# Substitutions in a minibinder against an HPt domain protein

The target is an HPt domain-containing protein from *Eutreptiella gymnastica*, and the binder has 83 residues. All structures are models, and every binding outcome is a prediction drawn from them.

Target sequence: MGCGNSTAAEPESKPAPQGGAIPQNRTAQEKMNVPAGQMTVDNAFQQLGLGEKPVINESMAMDQVNDNVELLQDLNNMLFDAIKKDCAEINRSYSESDYFRLWKAAHSLKGAMSNLGIMRYAAVCKAIEECGKSLEAAVAAARAAAGDAPTEDDNLEKKLEDERHKLGVYIELLAQQETEYRQHYAAFEKRVLEAAPKKQ

Starting design: SEEEEKQRKTLRRAFRIVYNIVYMEIAVHDDDGDGDDSFEAIEEIEELREEFEDAYENGDSVEELEELYQELIRIFREFVRRQ

In silico complex, binder last:
């Protein structure tokens, strides 16, 4: 029998983690299989693997600008402006359920952040983009369908609402990651400026 | 010199990175109620890109390339100030 394939459909208890023949499977599935409607910021952070990424890959950022401090500052200031504009668009699009505009803005931010090594922020942008594309497609399919007989286990409205909840959690996580980016960049910039030759 | 050529290559890399970012920002926000502004912005940065690449291939100085780079940054900042 495949180990780890038992359907422990309702683990109600949280006993001490011994006695199970497959405790590793239970932990991995909990981490990977959080239902969309039950997503929280903390388990989204964990599920996206953000703890395994730097907030800023500083060596990559410096390599992109060939150690030019003024260029580094220009590019990060540009990214702050992009955050302001695109996050406003993401929030507006979310409230209007305009998933097309939402995922396009997330896609733009993802590309910009990746170019300068802003790793955690970019990963959340990618998640927002993917979730927005999924919602856009599901809404379009629902409108186009003449109403095929759904399976008895298929609750389209529930699935859409759960996916929208997950998107909202990712947007909240994005705001947390903006705060982390700004804080880490300020410290990074300070170190780079203190290491620079004299300024006249 | 070797240092100047390194700086020229760095600036070209930076220009191309910024260009892609600016282009995507304009394209993503192209559907506001005034598409003419986005089309004009795209044309402006495409002309600037051609000017930069020509200047680079002609051996223009770091200072001249920097001016074109800063113009791209200015265009981005003006576009972002629009809602």
């Amino acid at each position: 029998m495949g180990c780890g394939n038992s359907t422990a459909a309702e683990p109600e208890s949280k006993p001490a983690p011994q006695g199970g023949a497959i405790p590793q499977n239970r932990t991995a599935q909990e981490k990977m299989n959080v239902p969309a409607g039950q997503m929280t910021v903390d388990n989204a952070f964990q599920q996206l693997g953000l703890g395994e990424k730097p907030v800023i890959n500083e060596s990559m950022a410096m390599d992109q600008v060939n150690d030019n401090v003024e260029l580094l500052q220009d590019l990060n200031n540009m990214l702050f402006d992009a955050i302001k504009k695109d996050c406003a668009e993401i929030n507006r699009s979310y409230s209007e359920s305009d998933y097309f505009r939402l995922w396009k803005a997330a896609h733009s931010l993802k590309g910009a952040m990746s170019n300068l090594g802003i790793m955690r922020y970019a990963a959340v942008c990618k998640a927002i983009e993917e979730c927005g594309k999924s919602l856009e497609a599901a809404v379009a399919a629902a409108r186009a369908a003449a109403g095929d007989a759904p399976t008895e286990d298929d609750n389209l409205e529930k699935k859409l609402e759960d996916e929208r909840h997950k998107l909202g959690v990712y947007i909240e996580l994005l705001a947390q990651q903006e705060t982390e980016y700004r804080q880490h960049y300020a410290a990074f910039e300070k170190r780079v400026l203190e290491a620079a030759p004299k300024k006249q | 010199s070797e240092e100047e050529e390194k700086q020229r290559k760095t600036l070209r890399r930076a220009f191309r990175i910024v260009y892609n970012i600016v282009y995507m920002e304009i394209a993503v926000h192209d559907d506001d109620g005034d598409g003419d502004d986005s089309f004009e912005a795209i044309e402006e940065i495409e002309e600037l890109r051609e000017e930069f690449e020509d200047a680079y291939e002609n051996g223009d100085s770091v200072e001249e390339l920097e001016e074109l780079y800063q113009e791209l940054i200015r265009i981005f900042r003006e576009f972002v100030r629009r809602q």

The binder rests two helices on a mostly helical surface. Helix 1 runs from target Gln64 and Asn66, across Leu71 and Met78, to Lys85 and Asp86. Helix 3 lies alongside, touching target Leu71, Asp74, Met78, Asp81 and Lys85.

## Val14 and Met66

Per the model, valine in place of Ala14, with methionine in place of Glu66, probably enhances recognition greatly. Ala14 touches only target Leu71, whereas valine also reaches Val65 and Leu75, apparently filling a hydrophobic hollow. Position 66 makes no steady contact either way, so valine is the likelier cause, though it is not tested alone. This design becomes the current lead.

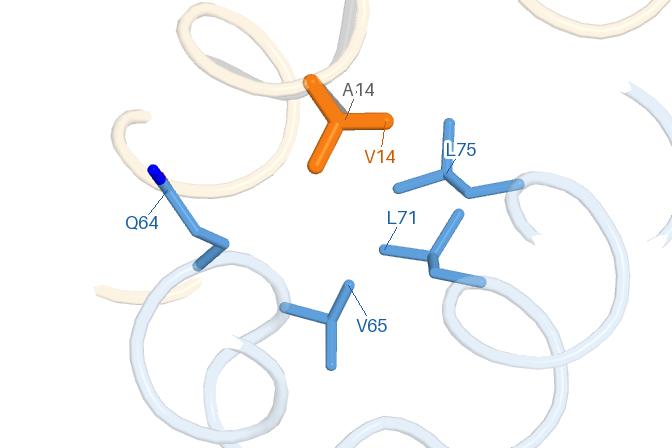
Valine in place of Ala14 near target Val65, Leu71 and Leu75, with the old side chain gray, the new one orange and target residues blue. Here and below, any dashes link polar atoms that lie close in one sampled model; the text follows the consensus of the predictions, so the two can differ.

## Ile13 and Leu17

Should the binder carry isoleucine in place of Arg13 and leucine in place of Ile17, its predicted affinity falls sharply. Arg13 hydrogen-bonds to the backbone of target Asp63 and Gln64, which isoleucine's side chain cannot do. Leu17 keeps the contact with target Asn115. Neither substitution is kept.

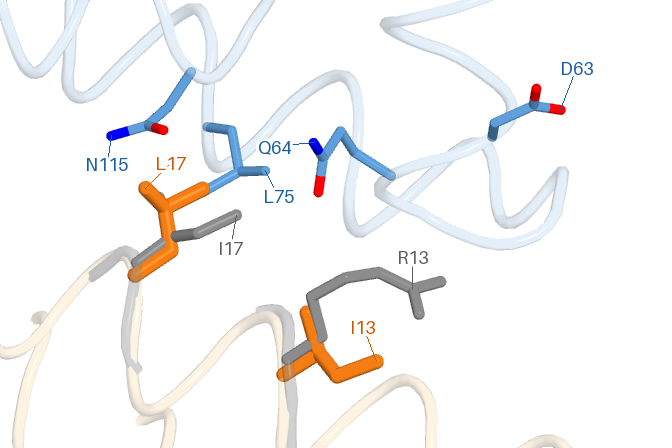
Isoleucine in place of Arg13 and leucine in place of Ile17, near target Asp63, Gln64 and Asn115.

## Ala18 and Ser83

The binder with alanine in place of Val18 and serine in place of Gln83 is predicted to outbind the current lead. Alanine still touches target Met78, while the serine, at the chain's end, gives up glutamine's contact with target Lys85. These contacts do not explain the gain. Both substitutions carry forward.

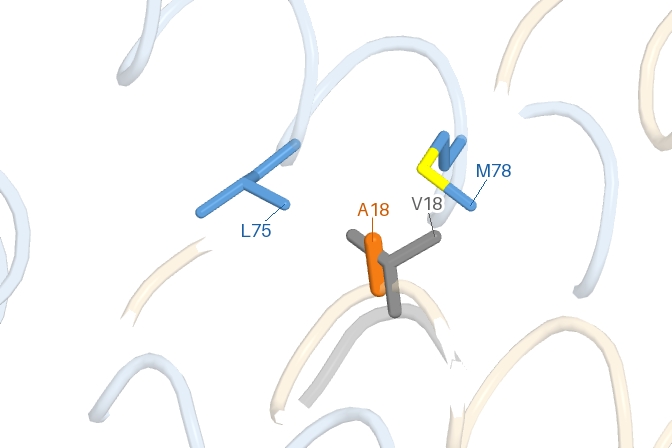
Alanine in place of Val18, beside target Leu75 and Met78.

## Ile11, Leu20, Asp25 and Leu80

The model suggests lower affinity with isoleucine in place of Leu11, leucine in place of both Asn20 and Val80, and aspartate in place of Glu25. Position 11 loses target Leu71, Leu20 only grazes the surface, and Leu80 adds target Lys85. Asp25 trades a hydrogen bond to target Ser108 for a salt bridge with Lys85, but stays near the like-charged Asp86. The lead stands.

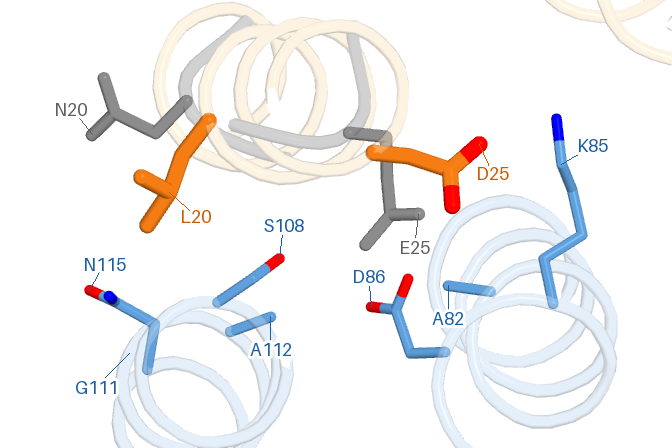
Aspartate in place of Glu25 and leucine in place of Asn20, near target Lys85, Asp86, Ser108 and Asn115.

## Ile10 and Ile13

Per the model, isoleucine in place of both Thr10 and Arg13 probably impairs recognition severely. Ile10 preserves packing against target Val65 and Asn66, so the arginine's lost hydrogen bonds are the more visible suspect. The pair is dropped.

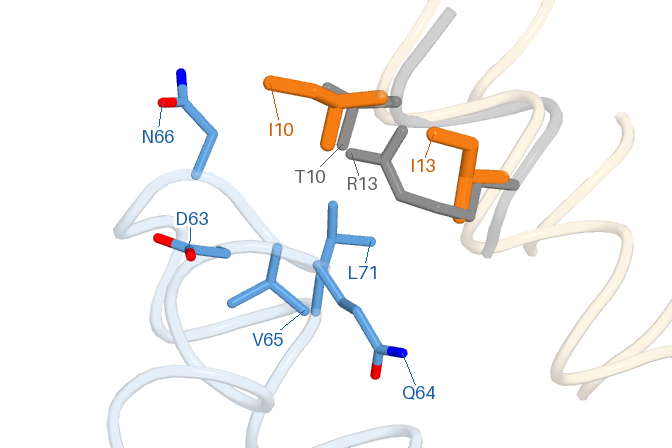
Isoleucine in place of Thr10 and Arg13, near target Asp63, Gln64, Val65 and Asn66.

## Ile13, Asp25, Thr73 and Leu79

With isoleucine in place of Arg13, aspartate in place of Glu25, threonine in place of Ile73 and leucine in place of Phe79, predicted affinity holds about steady. Arg13's bonds vanish again, and positions 73 and 79 loosen their hold on target Met78 and Lys85, respectively. Asp25's salt bridge to target Lys85 may compensate, though it accompanied a loss earlier. Arg13 thus seems dispensable in some settings. The lead is unchanged.

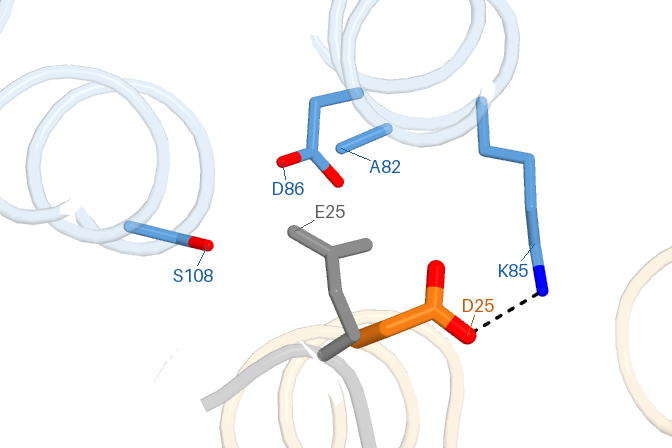
Aspartate in place of Glu25, among target Ala82, Lys85, Asp86 and Ser108.

## Val25 and Tyr76

The binder with valine in place of Glu25 and tyrosine in place of Phe76 roughly matches the current lead in the model. Valine removes a negative charge beside target Asp86, and tyrosine adds a hydrogen bond to target Asp81. Lost hydrogen bonds, from position 25 to target Ser108 and from binder His29 to Asp86, may offset this. The lead stays.

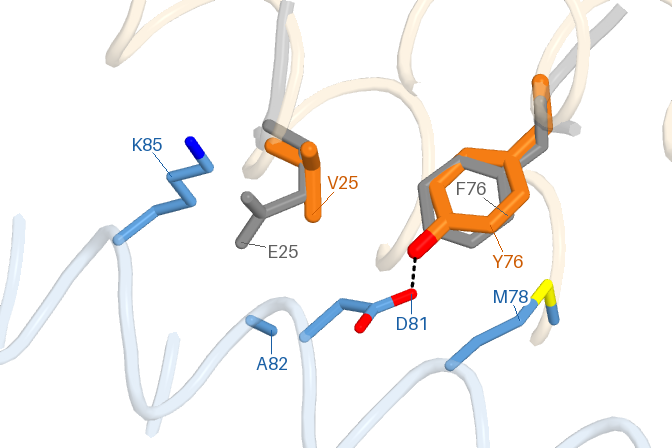
Valine in place of Glu25 and tyrosine in place of Phe76, near target Asp81 and Ala82, with the old binder overlaid on the new pose.

## Tyr14 and Lys29

The model suggests much lower affinity with tyrosine in place of Val14 and lysine in place of His29. Tyrosine misses target Val65, and binder Thr10 loses its packing, as though the ring is too bulky for the hollow. Lys29 gives up histidine's hydrogen bond to target Asp86. Both are discarded.

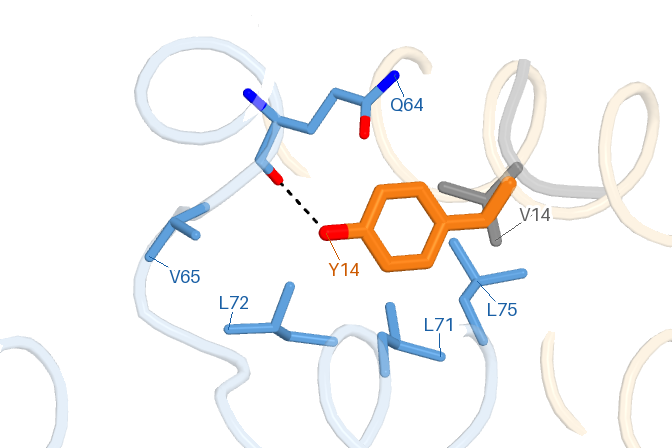
Tyrosine in place of Val14, beside target Gln64, Val65, Leu71 and Leu75.

## Val25, Leu73, Tyr76 and Ile80

Per the model, valine in place of Glu25, leucine in place of Ile73, tyrosine in place of Phe76 and isoleucine in place of Val80 probably enhance recognition. Leu73 adds target Asp74 to its Met78 contact, and both Ile80 and Val25 pack against target Lys85. Tyr76 hydrogen-bonds to the backbone of target Met78 and Ala82. Since Val25 and Tyr76 were neutral as a pair, the gain seems to need one or both of the other substitutions. This is the new lead.

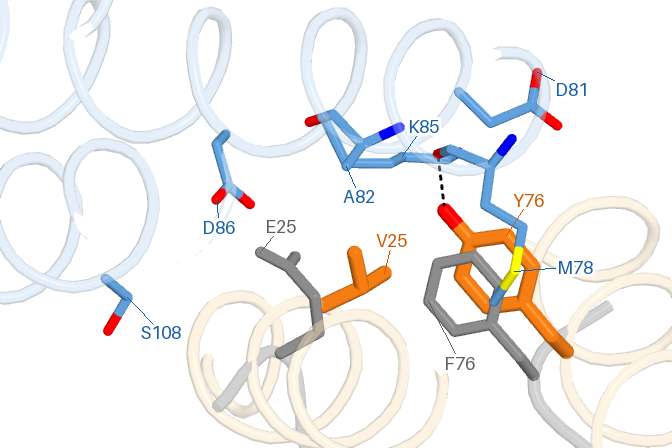
Valine in place of Glu25 and tyrosine in place of Phe76, near target Met78, Asp81, Ala82 and Lys85.

## Phe13, Gln18, His73 and Leu76

Should the binder carry phenylalanine in place of Arg13, glutamine in place of Ala18, histidine in place of Leu73 and leucine in place of Tyr76, its computed affinity drops steeply. The pose shifts, and Phe13 touches target Asn66 without arginine's hydrogen bonds. The other three positions all leave target Met78, plausibly undoing the hydrophobic center of the interface. None is kept.

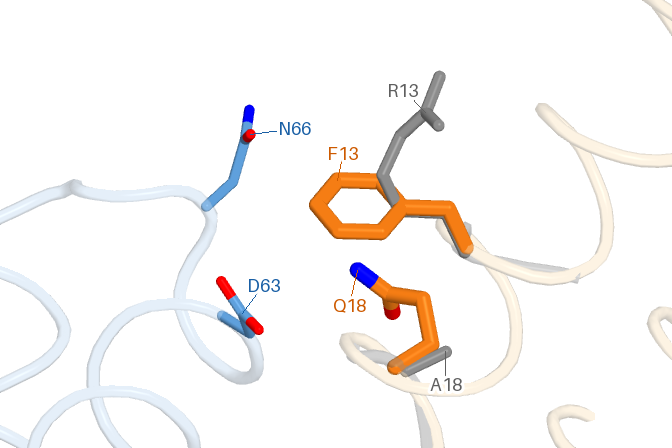
Phenylalanine in place of Arg13 and glutamine in place of Ala18, with target Asp63 and Asn66 and the old binder overlaid on the new pose.

## Tyr13, Ile69, Lys73 and Glu80

The binder with tyrosine in place of Arg13, isoleucine in place of Tyr69, lysine in place of Leu73 and glutamate in place of Ile80 is predicted to fall far short of the current lead. Lys73 gains a salt bridge with target Asp74. However, Tyr13 only brushes target Gln64, Ile69 loses target Leu71 and Asp74, and Glu80 brings like charge toward target Asp81. The set is dropped.

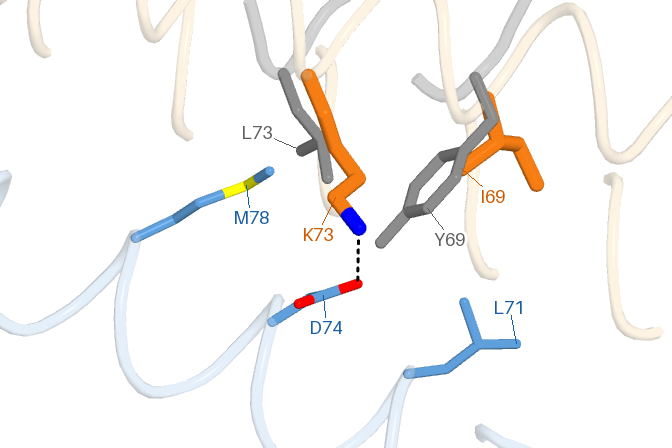
Lysine in place of Leu73 and isoleucine in place of Tyr69, near target Leu71, Asp74 and Met78.

## Gln14, Thr18, Pro31 and Glu69

The model suggests far weaker binding with glutamine in place of Val14, threonine in place of Ala18, proline in place of Asp31 and glutamate in place of Tyr69. The binder adopts a different pose in which none of the four makes steady contact. Polar groups probably suit the hydrophobic patch poorly, and proline cannot replace the loop's salt bridges to target Arg92 and Arg101. The lead stands.

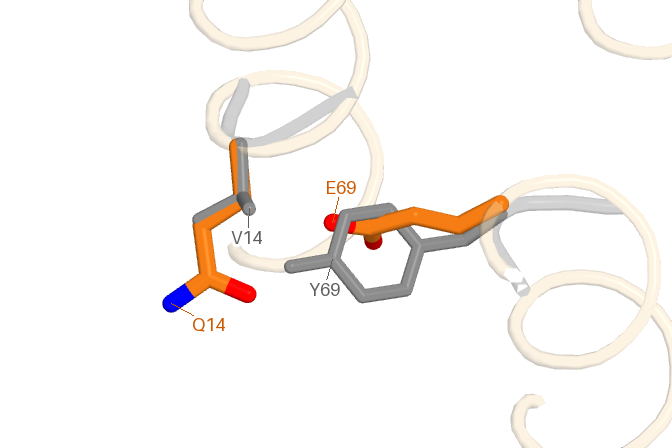
Glutamine in place of Val14 and glutamate in place of Tyr69, with the old binder overlaid on the new pose and no target residue close enough to draw.

## Thr17, Arg21, Phe22 and Leu31

Per the model, threonine in place of Ile17, arginine in place of Ile21, phenylalanine in place of Val22 and leucine in place of Asp31 probably impair recognition severely. The binder docks differently. Arg21 leaves target Met78 and Leu79 to pair with Asp74, and Thr17 bonds to target Asn66. Phe22 has no steady partner, and Leu31 lacks the salt bridges. The new polar contacts apparently cannot repay these losses, and none carries forward.

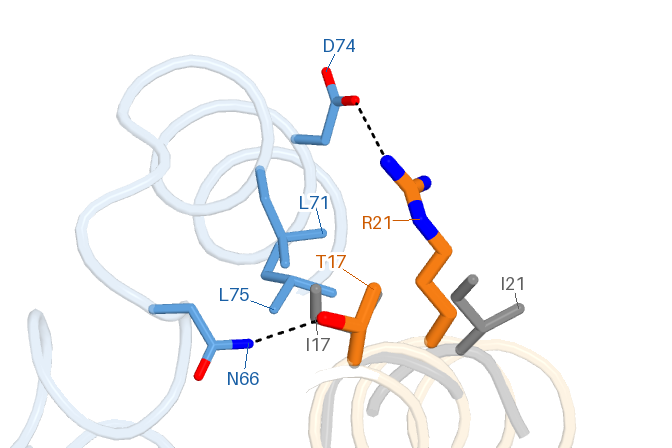
Arginine in place of Ile21 and threonine in place of Ile17, near target Asn66, Leu71 and Asp74, with the old binder overlaid on the new pose.

## Ser14 and Val73

With serine in place of Val14 and valine in place of Leu73, predicted affinity falls. Serine retains only target Leu71, as the original alanine did, and Val73 scarcely reaches target Met78. Both side chains seem too small for their sites, and the lead is retained.

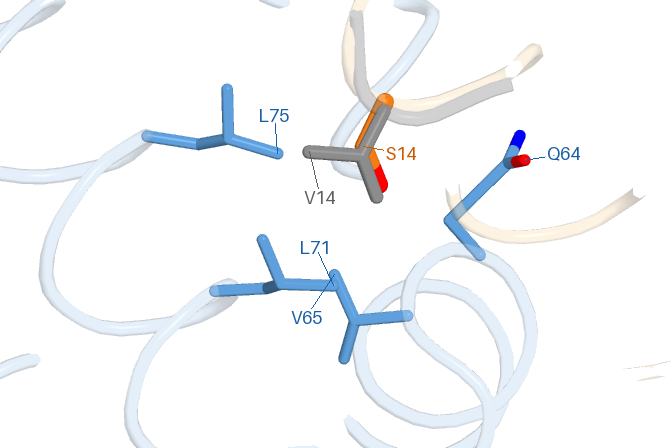
Serine in place of Val14, near target Val65, Leu71 and Leu75.

## Ala22, Phe29, Ala62 and Phe69

The binder with alanine in place of both Val22 and Val62, and phenylalanine in place of both His29 and Tyr69, is expected to roughly match the current lead. Positions 22 and 62 contribute little or no contact, and Phe29 still touches target Lys85. Phe69 packs on target Leu71 and Asp74 without tyrosine's hydrogen bond, suggesting that the ring matters more than the hydroxyl, though a new salt bridge from binder Arg77 to Asp74 may compensate. The lead stays.

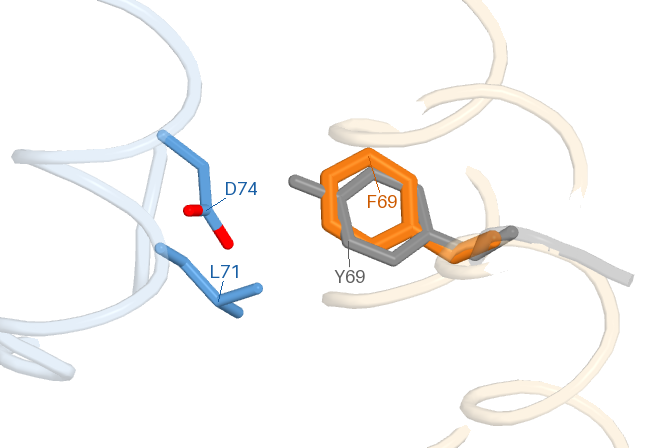
Phenylalanine in place of Tyr69, beside target Leu71 and Asp74.

## Leu14, Arg28, Tyr31 and Glu83

The model suggests much lower affinity with leucine in place of Val14, arginine in place of Val28, tyrosine in place of Asp31 and glutamate in place of Ser83. Leu14 loses target Leu71 and Leu75, perhaps fitting the hollow poorly. Arg28 gains a salt bridge to target Asp86, but Tyr31 forfeits those to target Arg92 and Arg101. Glu83 loses the hydrogen bonds that serine makes to target Lys85 in the current lead. All are discarded.

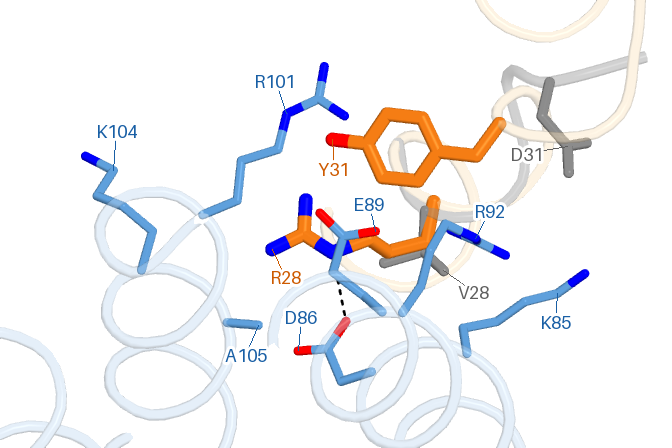
Arginine in place of Val28 and tyrosine in place of Asp31, near target Asp86, Arg92 and Arg101, with the old binder overlaid on the new pose.

## Lys21 and Asn69

Per the model, lysine in place of Ile21 and asparagine in place of Tyr69 probably weaken recognition greatly. The pose shifts, Lys21 moves from target Met78 and Leu79 to Leu71, and Asn69 loses contact. As with arginine, a charge at position 21 seems ill suited to this nonpolar surface. Neither is kept.

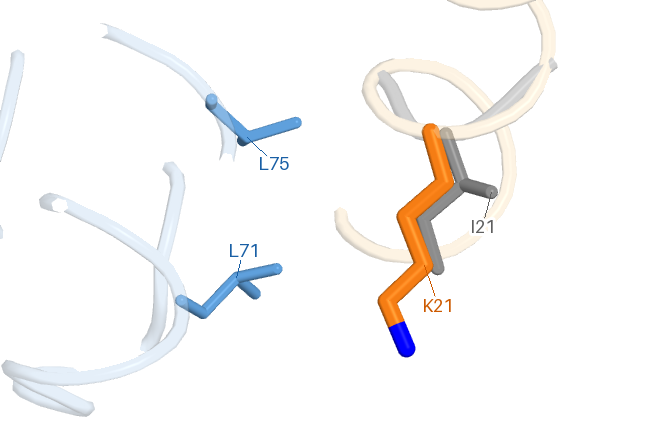
Lysine in place of Ile21, near target Leu71 and Leu75, with the old binder overlaid on the new pose.

## Thr17 and Gly83

Should the binder carry threonine in place of Ile17 and glycine in place of Ser83, its modeled affinity falls. The smaller threonine keeps target Leu75 but loses Gln64 and Asn115, while glycine gives up the hydrogen bonds to target Lys85. Either loss could contribute, and the lead stands.

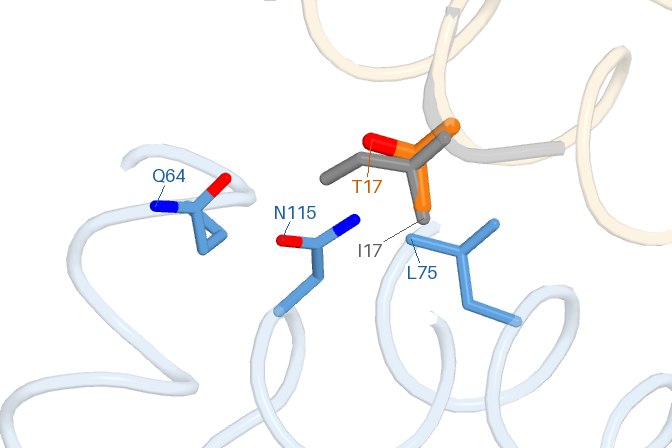
Threonine in place of Ile17, near target Gln64, Leu75 and Asn115.

## The final design

The best design carries Val14, Ala18, Val25, Met66, Leu73, Tyr76, Ile80 and Ser83. It is predicted to bind far better than the starting design, through a confidently modeled interface.

Final sequence: SEEEEKQRKTLRRVFRIAYNIVYMVIAVHDDDGDGDDSFEAIEEIEELREEFEDAYENGDSVEELMELYQELLRIYREFIRRS

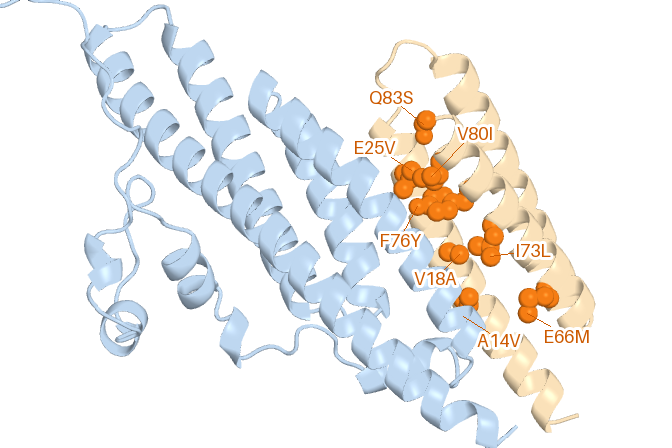
The final complex, with the target pale blue, the binder pale orange and side chains that differ from the start as orange spheres.

## What this target wants

The predictions favor well-fitted hydrophobic side chains along binder helix 1: valine at 14 against target Val65, Leu71 and Leu75, isoleucine at 17 and 21, and alanine at 18 beside target Met78. On helix 3, they favor an aromatic ring at 69 and the combination of Leu73, Tyr76 and Ile80, with Val25 on helix 1.

Polar contacts line the edges. Binder Asp31 pairs with target Arg92 and Arg101, Ser83 bonds to target Lys85, and Arg13 bonds to the backbone of target Asp63 and Gln64. All but one of the designs lacking that arginine fare much worse.

The predictions disfavor larger or polar residues at binder position 14, positive charge at 21, loss of the ring at 69 and an acid at 80 beside target Asp81. Each appears alongside other substitutions, so these remain inferences, but new salt bridges repeatedly fail to make up for lost packing.